Minibinder designs against a Hyphomicrobiaceae HicB-like antitoxin

The target was a HicB-like antitoxin domain-containing protein, from a toxin-antitoxin system in Hyphomicrobiaceae, and the binder was a helical protein of 64 residues. All structures and binding effects described here came from computation, not measurement.

Target sequence: MGTMKYVGLLDGSGDVWGVMIPDAPGVHGGGATPEEAIADATSALSEVAAMMAAEGSPIANPRPLPIVLADQSVIDHVAFCGATTVMIPLLSDA

Starting binder: MPAFFRWRKLLGISDEEFDRLMKLWEELGKENEEARKMYEFALKHPEDIYYALHTFINYLERQQ

The two are predicted to dock like this:
Amino acid sequence: MGTMKYVGLLDGSGDVWGVMIPDAPGVHGGGATPEEAIADATSALSEVAAMMAAEGSPIANPRPLPIVLADQSVIDHVAFCGATTVMIPLLSDA
Amino acid sequence: MPAFFRWRKLLGISDEEFDRLMKLWEELGKENEEARKMYEFALKHPEDIYYALHTFINYLERQQ
């Protein structure tokens, strides 16, 4: 069974790292390491997706990486903070 | 706004430090279009302001 994966934008240095998910507005992860920030964003995405599904408005499917990277807001974000691309799986508890 | 409180805690900055950094961002935006665009975006999305401030801190570190 395939898992949907969302583009994440990872930025940080030292002990403060963040991930935002362009196709899940308002979903962010943070942590002291890149790995922690990714895990936090993964957890946040799962929680938001579950909440949206329970409300009858399932989260939208992720856009392909090339489409996301061509979005002007993504381009501006990457240029500003030096973000790199990671893939964030949408995990289900069921 | 689940990320707002996590990010405020992660950054761990005082209200004075927050105000100082936001003022610095505004001032840099007067001379730098890249900083200006991101500052204006951050103000339009106050629920994400601590995450946005994190990206600005990264920007400052990359300039050094």
């Amino acid at each position: 069974m395939g898992t949907m994966k969302y583009v994440g934008l990872l930025d940080g240095s030292g002990d403060v790292w963040g991930v935002m998910i362009p196709d899940a507005p308002g979903v962010h992860g943070g942590g002291a390491t890149p790995e922690e920030a990714i895990a936090d964003a993964t957890s946040a995405l799962s929680e938001v997706a579950a909440m949206m599904a329970a409300e009858g408005s399932p989260i939208a499917n992720p856009r392909p990486l090339p489409i996301v990277l061509a979005d002007q807001s993504v381009i501006d974000h990457v240029a500003f903070c030096g973000a790199t691309t990671v893939m964030i799986p949408l995990l289900s508890d069921a | 706004m689940p990320a707002f409180f996590r990010w405020r805690k992660l950054l761990g900055i005082s209200d004075e430090e927050f105000d100082r950094l936001m003022k610095l961002w505004e001032e840099l935006g007067k001379e730098n279009e890249e900083a200006r665009k991101m500052y204006e975006f951050a103000l339009k999305h106050p629920e994400d302001i601590y995450y946005a401030l994190h990206t600005f801190i990264n920007y400052l570190e990359r300039q050094q």

The site spanned a glycine-rich stretch of target strands, from Asp11 to Gly31, along with Asp40 and a helix running from Asp76 to Cys81. Each design was made from the best one so far, called the baseline. Swaps always refer to the binder.

The first design carried p.Asn58Arg in helix 4, where the asparagine had hydrogen-bonded to target Asp11 and rested against Gly12. The variant's affinity was estimated to be higher than that of the starting baseline, and the swap was kept. Arginine still touched Gly12, reached target Cys81 and hydrogen-bonded to Ser13. Its length probably let it span strand and helix, outweighing the loss of hydrogen bonds from binder Arg6 and His54 to the target backbone.

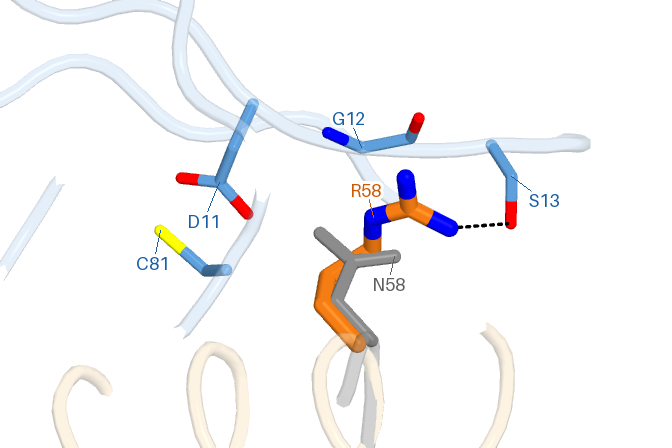
Close-up of p.Asn58Arg, with the old side chain gray, the new one orange, and target Asp11, Gly12, Ser13 and Cys81 blue. Here and below, any dashes link polar atoms that lie close in one sampled model; a bond that most other predictions lack is treated as absent in the text.

Next came p.Phe4Tyr in helix 1 and p.Phe41Asn in helix 3, where neither phenylalanine had lasting contact with the target. The pair was predicted to strengthen binding and joined the baseline. The new, more polar residues also stayed off the interface, so contacts did not explain the gain, and neither swap could be credited alone.

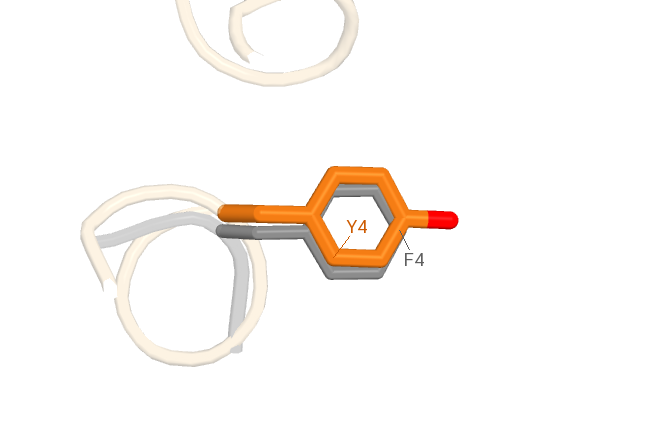
Close-up of p.Phe4Tyr, with no target residue near enough to draw.

The swap p.Arg62Lys replaced a helix 4 arginine that hydrogen-bonded to the backbone of target Ala79 and Phe80 and lay against Cys81 and Gly82. Modelled binding was on par with the baseline, which stayed as it was. Lysine retained only the Ala79 bond and the Cys81 contact, suggesting that a long, positive side chain at the end of the target helix was enough.

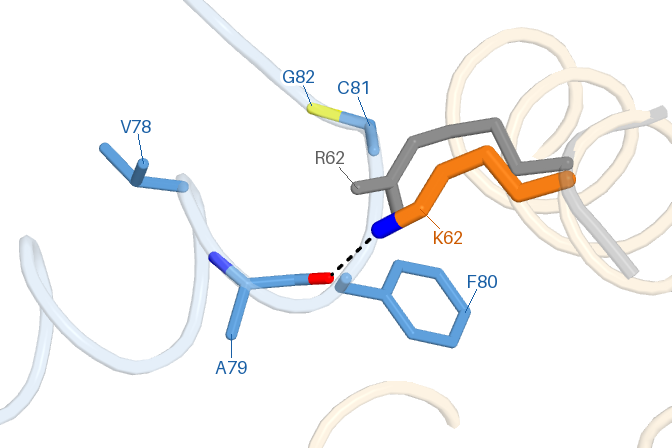
Close-up of p.Arg62Lys with target Val78 through Gly82.

In helix 4, p.Tyr51Asn removed a ring that sat against target Met20, His28 and His77 and hydrogen-bonded to His77. Against the baseline, this was predicted to leave a far poorer binder. The variant could not be placed reliably on the target. Asparagine was probably too short to fill the space among these side chains.

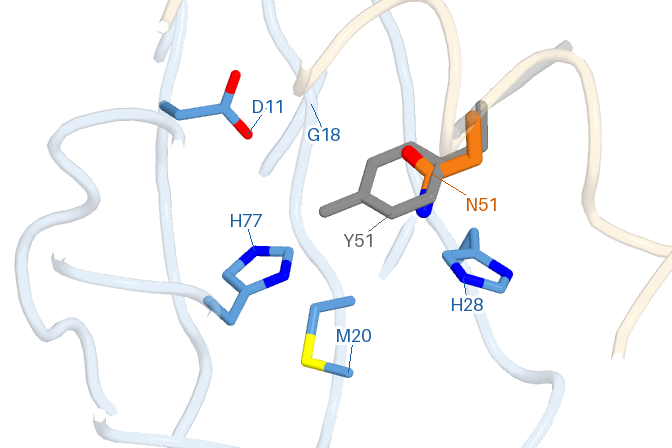
Close-up of p.Tyr51Asn, laid onto the earlier design's pose, with target Asp11, Gly18, Met20, His28 and His77.

The design with p.Met38Gly changed a helix 3 methionine that leaned on target Asp76 and Phe80. The swap was expected to weaken binding greatly. Glycine made no lasting contact, and binder Tyr51 lost its hold on target His77. Removing the side chain likely left a cavity, and glycine may also have loosened the binder's helix.

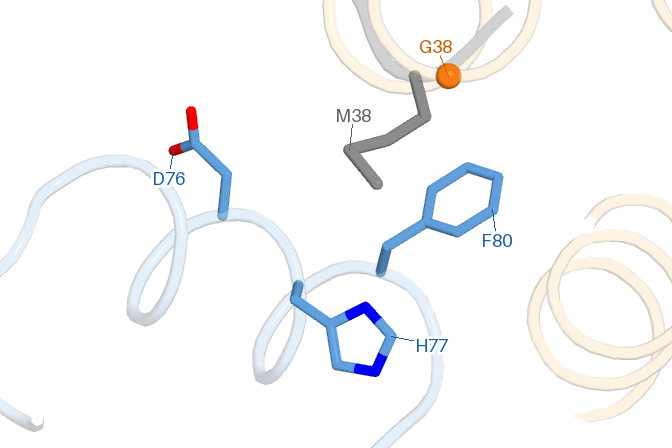
Close-up of p.Met38Gly with target Asp76, His77 and Phe80.

Another design combined p.Ala35Val, p.His54Trp and p.Tyr59Trp. Ala35 had grazed target Phe80, Tyr59 had rested on it, and His54 had touched Val16 and hydrogen-bonded to Asp11. The computed verdict was sharply reduced binding. Val35 and Trp59 kept their predecessors' contacts, while Trp54 spread onto target Gly12, Trp17 and Gly18 but gave up the Asp11 bond. Binder Arg58 gained a salt bridge to Asp11, but Tyr51 and Arg62 lost their hydrogen bonds. The bulky tryptophans may have shifted helix 4, though no swap was isolated.

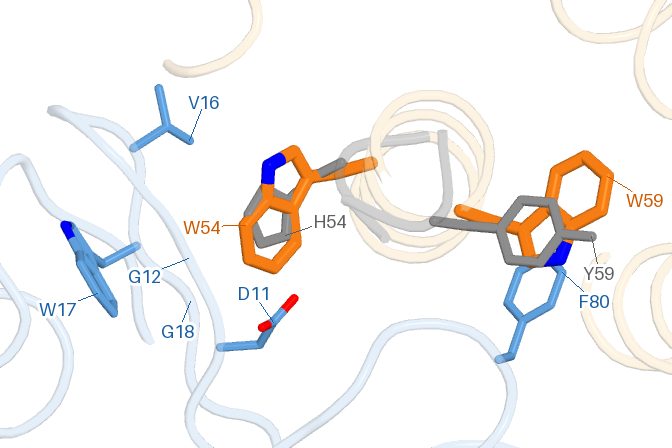
Close-up of p.His54Trp and p.Tyr59Trp with target Asp11, Gly12, Val16, Trp17, Gly18 and Phe80.

The swaps p.Met38Phe and p.Glu47Arg replaced the methionine beside target Asp76 and Phe80 and a loop glutamate with no steady partner. Affinity was estimated to be close to the baseline's, and the pair was not adopted. Phe38 added a contact with target His77, while Arg47 stayed clear of the target. Binder Tyr51 no longer lay against His77, so one contact may simply have replaced another.

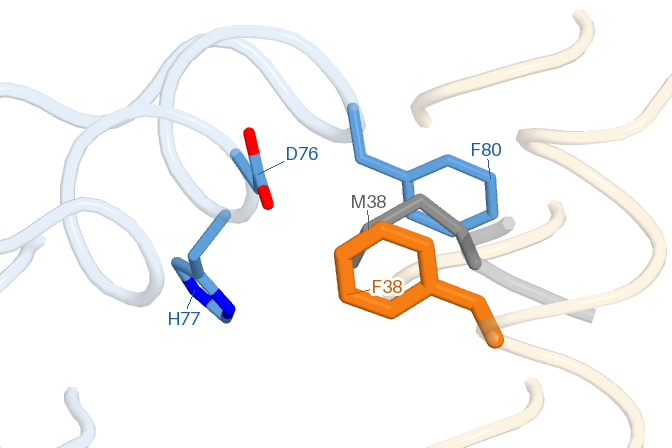
Close-up of p.Met38Phe with target Asp76, His77 and Phe80.

The following design carried p.Met38Phe and p.Glu47Arg together with p.Ala35Val, at the helix 3 alanine on the fringe of target Phe80. This combination was predicted to strengthen binding, and all three swaps entered the baseline. Phe38 again met target Asp76, His77 and Phe80. Binder Trp7 and Asp48 gained hydrogen bonds to target His28, while Tyr51 let go of His77. Only Val35 distinguished this design from the previous one, so it made the difference in this setting. It still only brushed Phe80, and may have helped by bracing its neighbours.

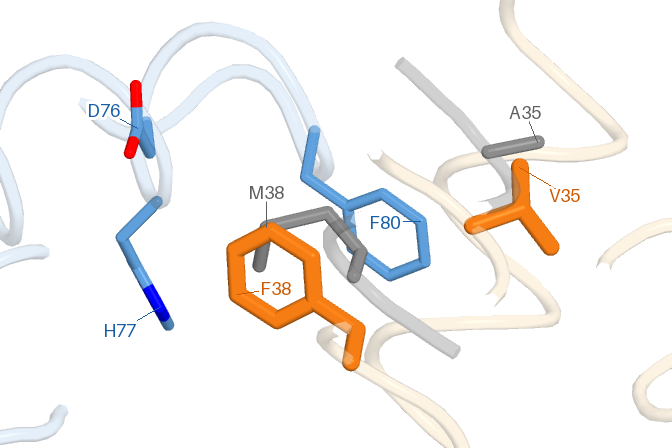
Close-up of p.Met38Phe and p.Ala35Val with target Asp76, His77 and Phe80.

The swaps p.Trp25Arg in helix 2 and p.Glu34Lys in helix 3 both changed residues lying against target Phe80. Predicted binding was much worse than the baseline's, and no dependable pose emerged. Trading a large aromatic ring for a charged group plausibly spoiled the nonpolar cover around Phe80, although the charge reversal at position 34 could also have contributed.

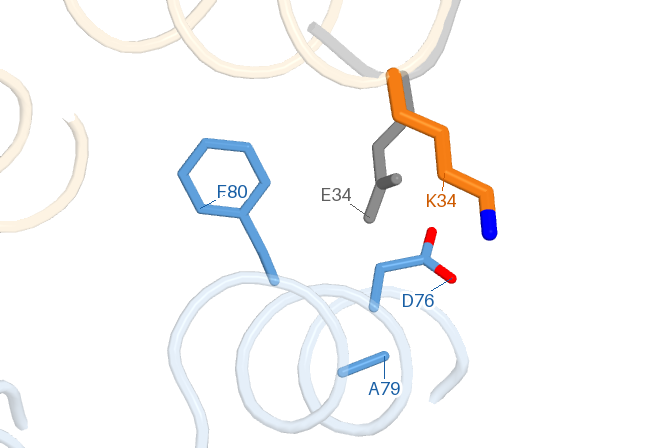
Close-up of p.Glu34Lys with target Asp76, Ala79 and Phe80.

With p.Phe38Leu, an aliphatic side chain replaced the ring touching target Asp76, His77 and Phe80. Against the baseline, this was predicted to give a poorer binder. Leucine reached only Phe80, and binder Glu34 lost its contact there. The position seemed to need reach as well as nonpolar character, since methionine and phenylalanine had both extended to Asp76.

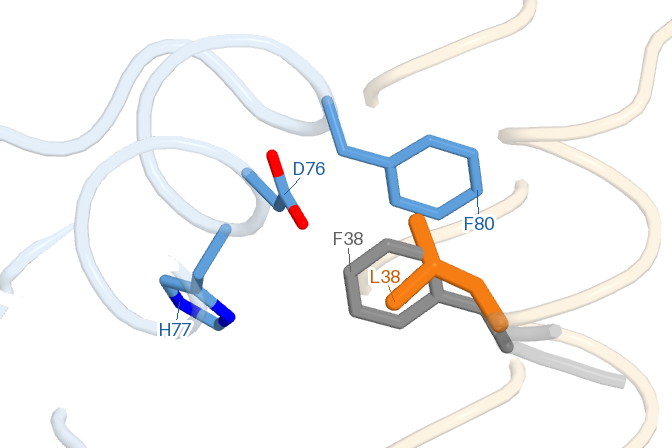
Close-up of p.Phe38Leu with target Asp76, His77 and Phe80.

The design with p.Arg6Lys and p.Phe56Met altered a helix 1 salt bridge to target Asp40 and a helix 4 ring against Phe80. The pair was expected to weaken binding severely, and the complex could not be modelled with confidence. Lysine keeps the charge but lacks arginine's forked bonding group, and methionine lacks a flat ring. Either loss might have been responsible.

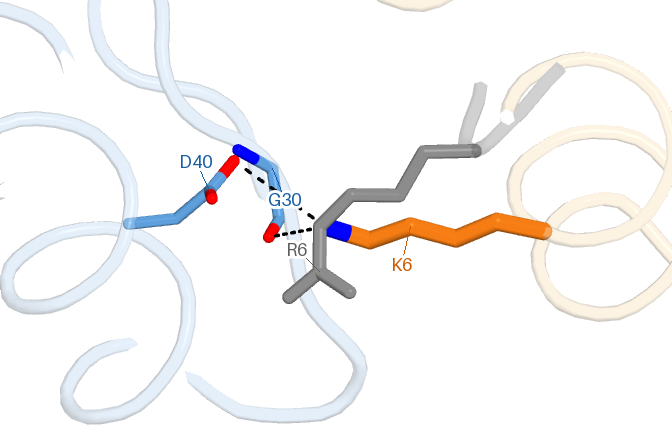
Close-up of p.Arg6Lys with target Gly30 and Asp40.

Next, p.Arg6Ala, p.Trp25Val and p.Glu61Gln changed the binder's partners for target Asp40, Phe80 and Ser13, respectively. The modelled verdict was greatly reduced binding, with the binder's position left uncertain. Alanine cannot form a salt bridge and valine is much smaller than tryptophan, making these likelier causes than glutamine, which can still hydrogen-bond.

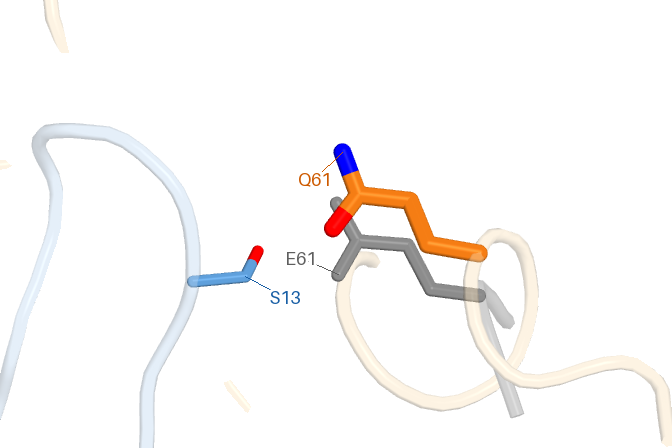
Close-up of p.Glu61Gln, laid onto the earlier design's pose, with target Ser13.

Another design joined p.Arg6Ala with p.Arg58Phe and p.Arg62Lys. Arg6 had paired with target Asp40, while in this baseline Arg58 and Arg62 hydrogen-bonded to the backbone of Cys81 and Ala79, respectively. Affinity was estimated to be far below the baseline's, and no trustworthy pose was found. Lys62 had been tolerated earlier, so suspicion fell mainly on positions 6 and 58, whose new side chains could make no polar bonds.

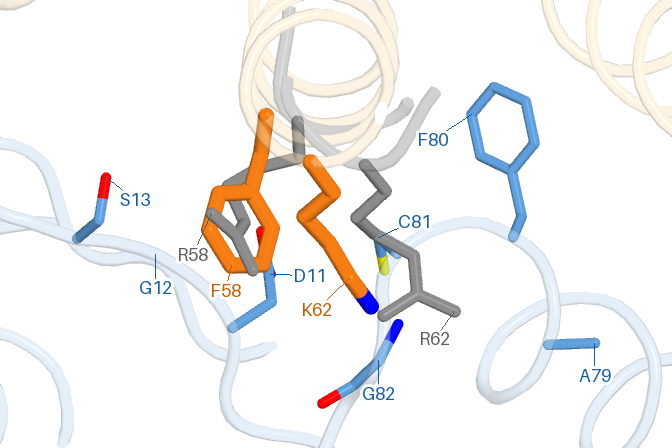
Close-up of p.Arg58Phe and p.Arg62Lys with target Asp11, Gly12, Ser13 and Ala79 through Gly82.

The swaps p.Leu10Ala, p.Lys37Leu and p.Thr55Val came together. Leu10 had covered target Val16, Gly30 and Gly31, Lys37 had formed a salt bridge with Asp76, and Thr55 had touched Phe80 and Cys81. The set was predicted to weaken binding substantially. Ala10 and Leu37 made no lasting contacts, and binder Trp25 left Phe80. Val55 added target His77 to threonine's contacts, apparently too little to offset the lost nonpolar patch and charge pair.

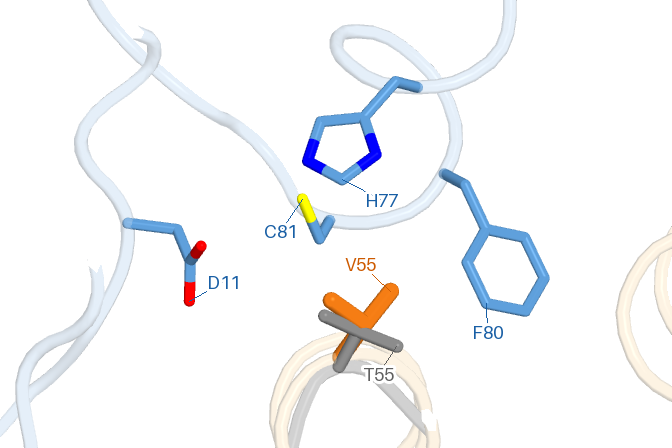
Close-up of p.Thr55Val with target Asp11, His77, Phe80 and Cys81.

The design with p.Leu10Thr and p.Tyr59Phe changed the same helix 1 leucine on the target strands and the tyrosine beside target Phe80. Computed binding was far worse than the baseline's. Thr10 reached only target Gly31. Phe59 stayed on Phe80, but binder Phe56 came away from it. Glycines leave a strand's surface open, and threonine was probably too short and polar to cover it, though the missing tyrosine hydroxyl may have mattered too.

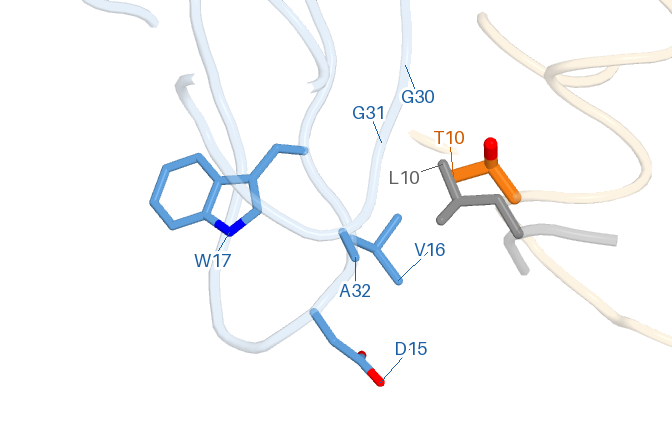
Close-up of p.Leu10Thr with target Asp15, Val16, Trp17, Gly30, Gly31 and Ala32.

In helix 4, p.Phe56Trp and p.Arg62Lys replaced a ring against target Phe80 and the arginine bonded to Ala79. Against the baseline, they were predicted to leave a much poorer binder, whose placement was unreliable. Tryptophan may have been too large to fit beside Phe80. It was the likelier cause, although lysine had been tried alone only on an earlier baseline.

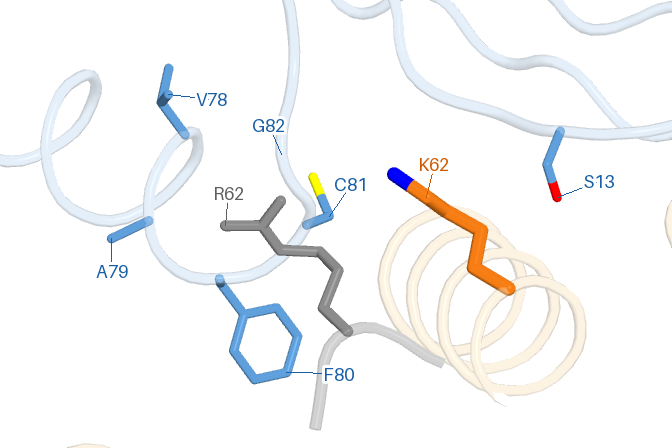
Close-up of p.Arg62Lys, laid onto the earlier design's pose, with target Ser13 and Val78 through Gly82.

The swaps p.Lys37Arg and p.Tyr51Arg changed the lysine paired with target Asp76 and the ring against Met20 and His28. They were expected to weaken binding. Arg37 did not maintain the salt bridge despite its charge. Arg51 touched and hydrogen-bonded to His28 but missed Met20, and binder Trp7 and Asp48 lost their His28 bonds. Arginine may have displaced those partners, though the two swaps' effects could not be separated.

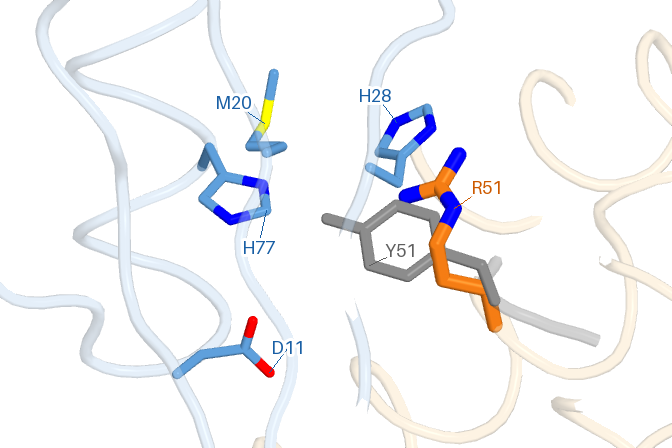
Close-up of p.Tyr51Arg with target Asp11, Met20, His28 and His77.

The best design overall carried p.Phe4Tyr, p.Ala35Val, p.Met38Phe, p.Phe41Asn, p.Glu47Arg and p.Asn58Arg. It was predicted to bind far better than the start, with a confidently modelled interface.

Final binder: MPAYFRWRKLLGISDEEFDRLMKLWEELGKENEEVRKFYENALKHPRDIYYALHTFIRYLERQQ

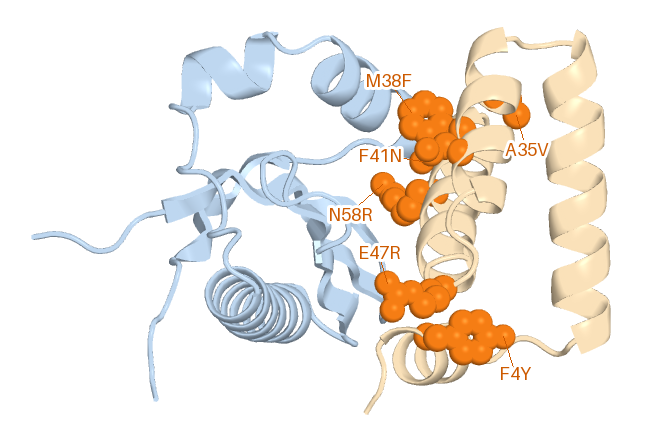
The final complex, with the target pale blue, the binder pale orange, and side chains that differ from the start as orange spheres.

The predictions favored a close, largely aromatic enclosure of target Phe80, built from binder Trp25, Phe38, Thr55, Phe56 and Tyr59, with Glu34 and Val35 nearby. On the target strands, they favored large side chains with broad nonpolar surfaces: Trp7 and Leu10 over the glycines, and Tyr51 against Met20 and His28. The preferred polar arrangement paired binder Arg6 with target Asp40, Lys37 with Asp76, His54 with Asp11, and Glu61 with Ser13, and placed long, positive side chains at 58 and 62 near the end of the target helix.

The predictions argued against shrinking binder positions 38 or 51 and, less directly because those swaps came in groups, against shrinking 10 or 25, adding tryptophans to helix 4, or disturbing the salt bridges, even with a residue of the same charge.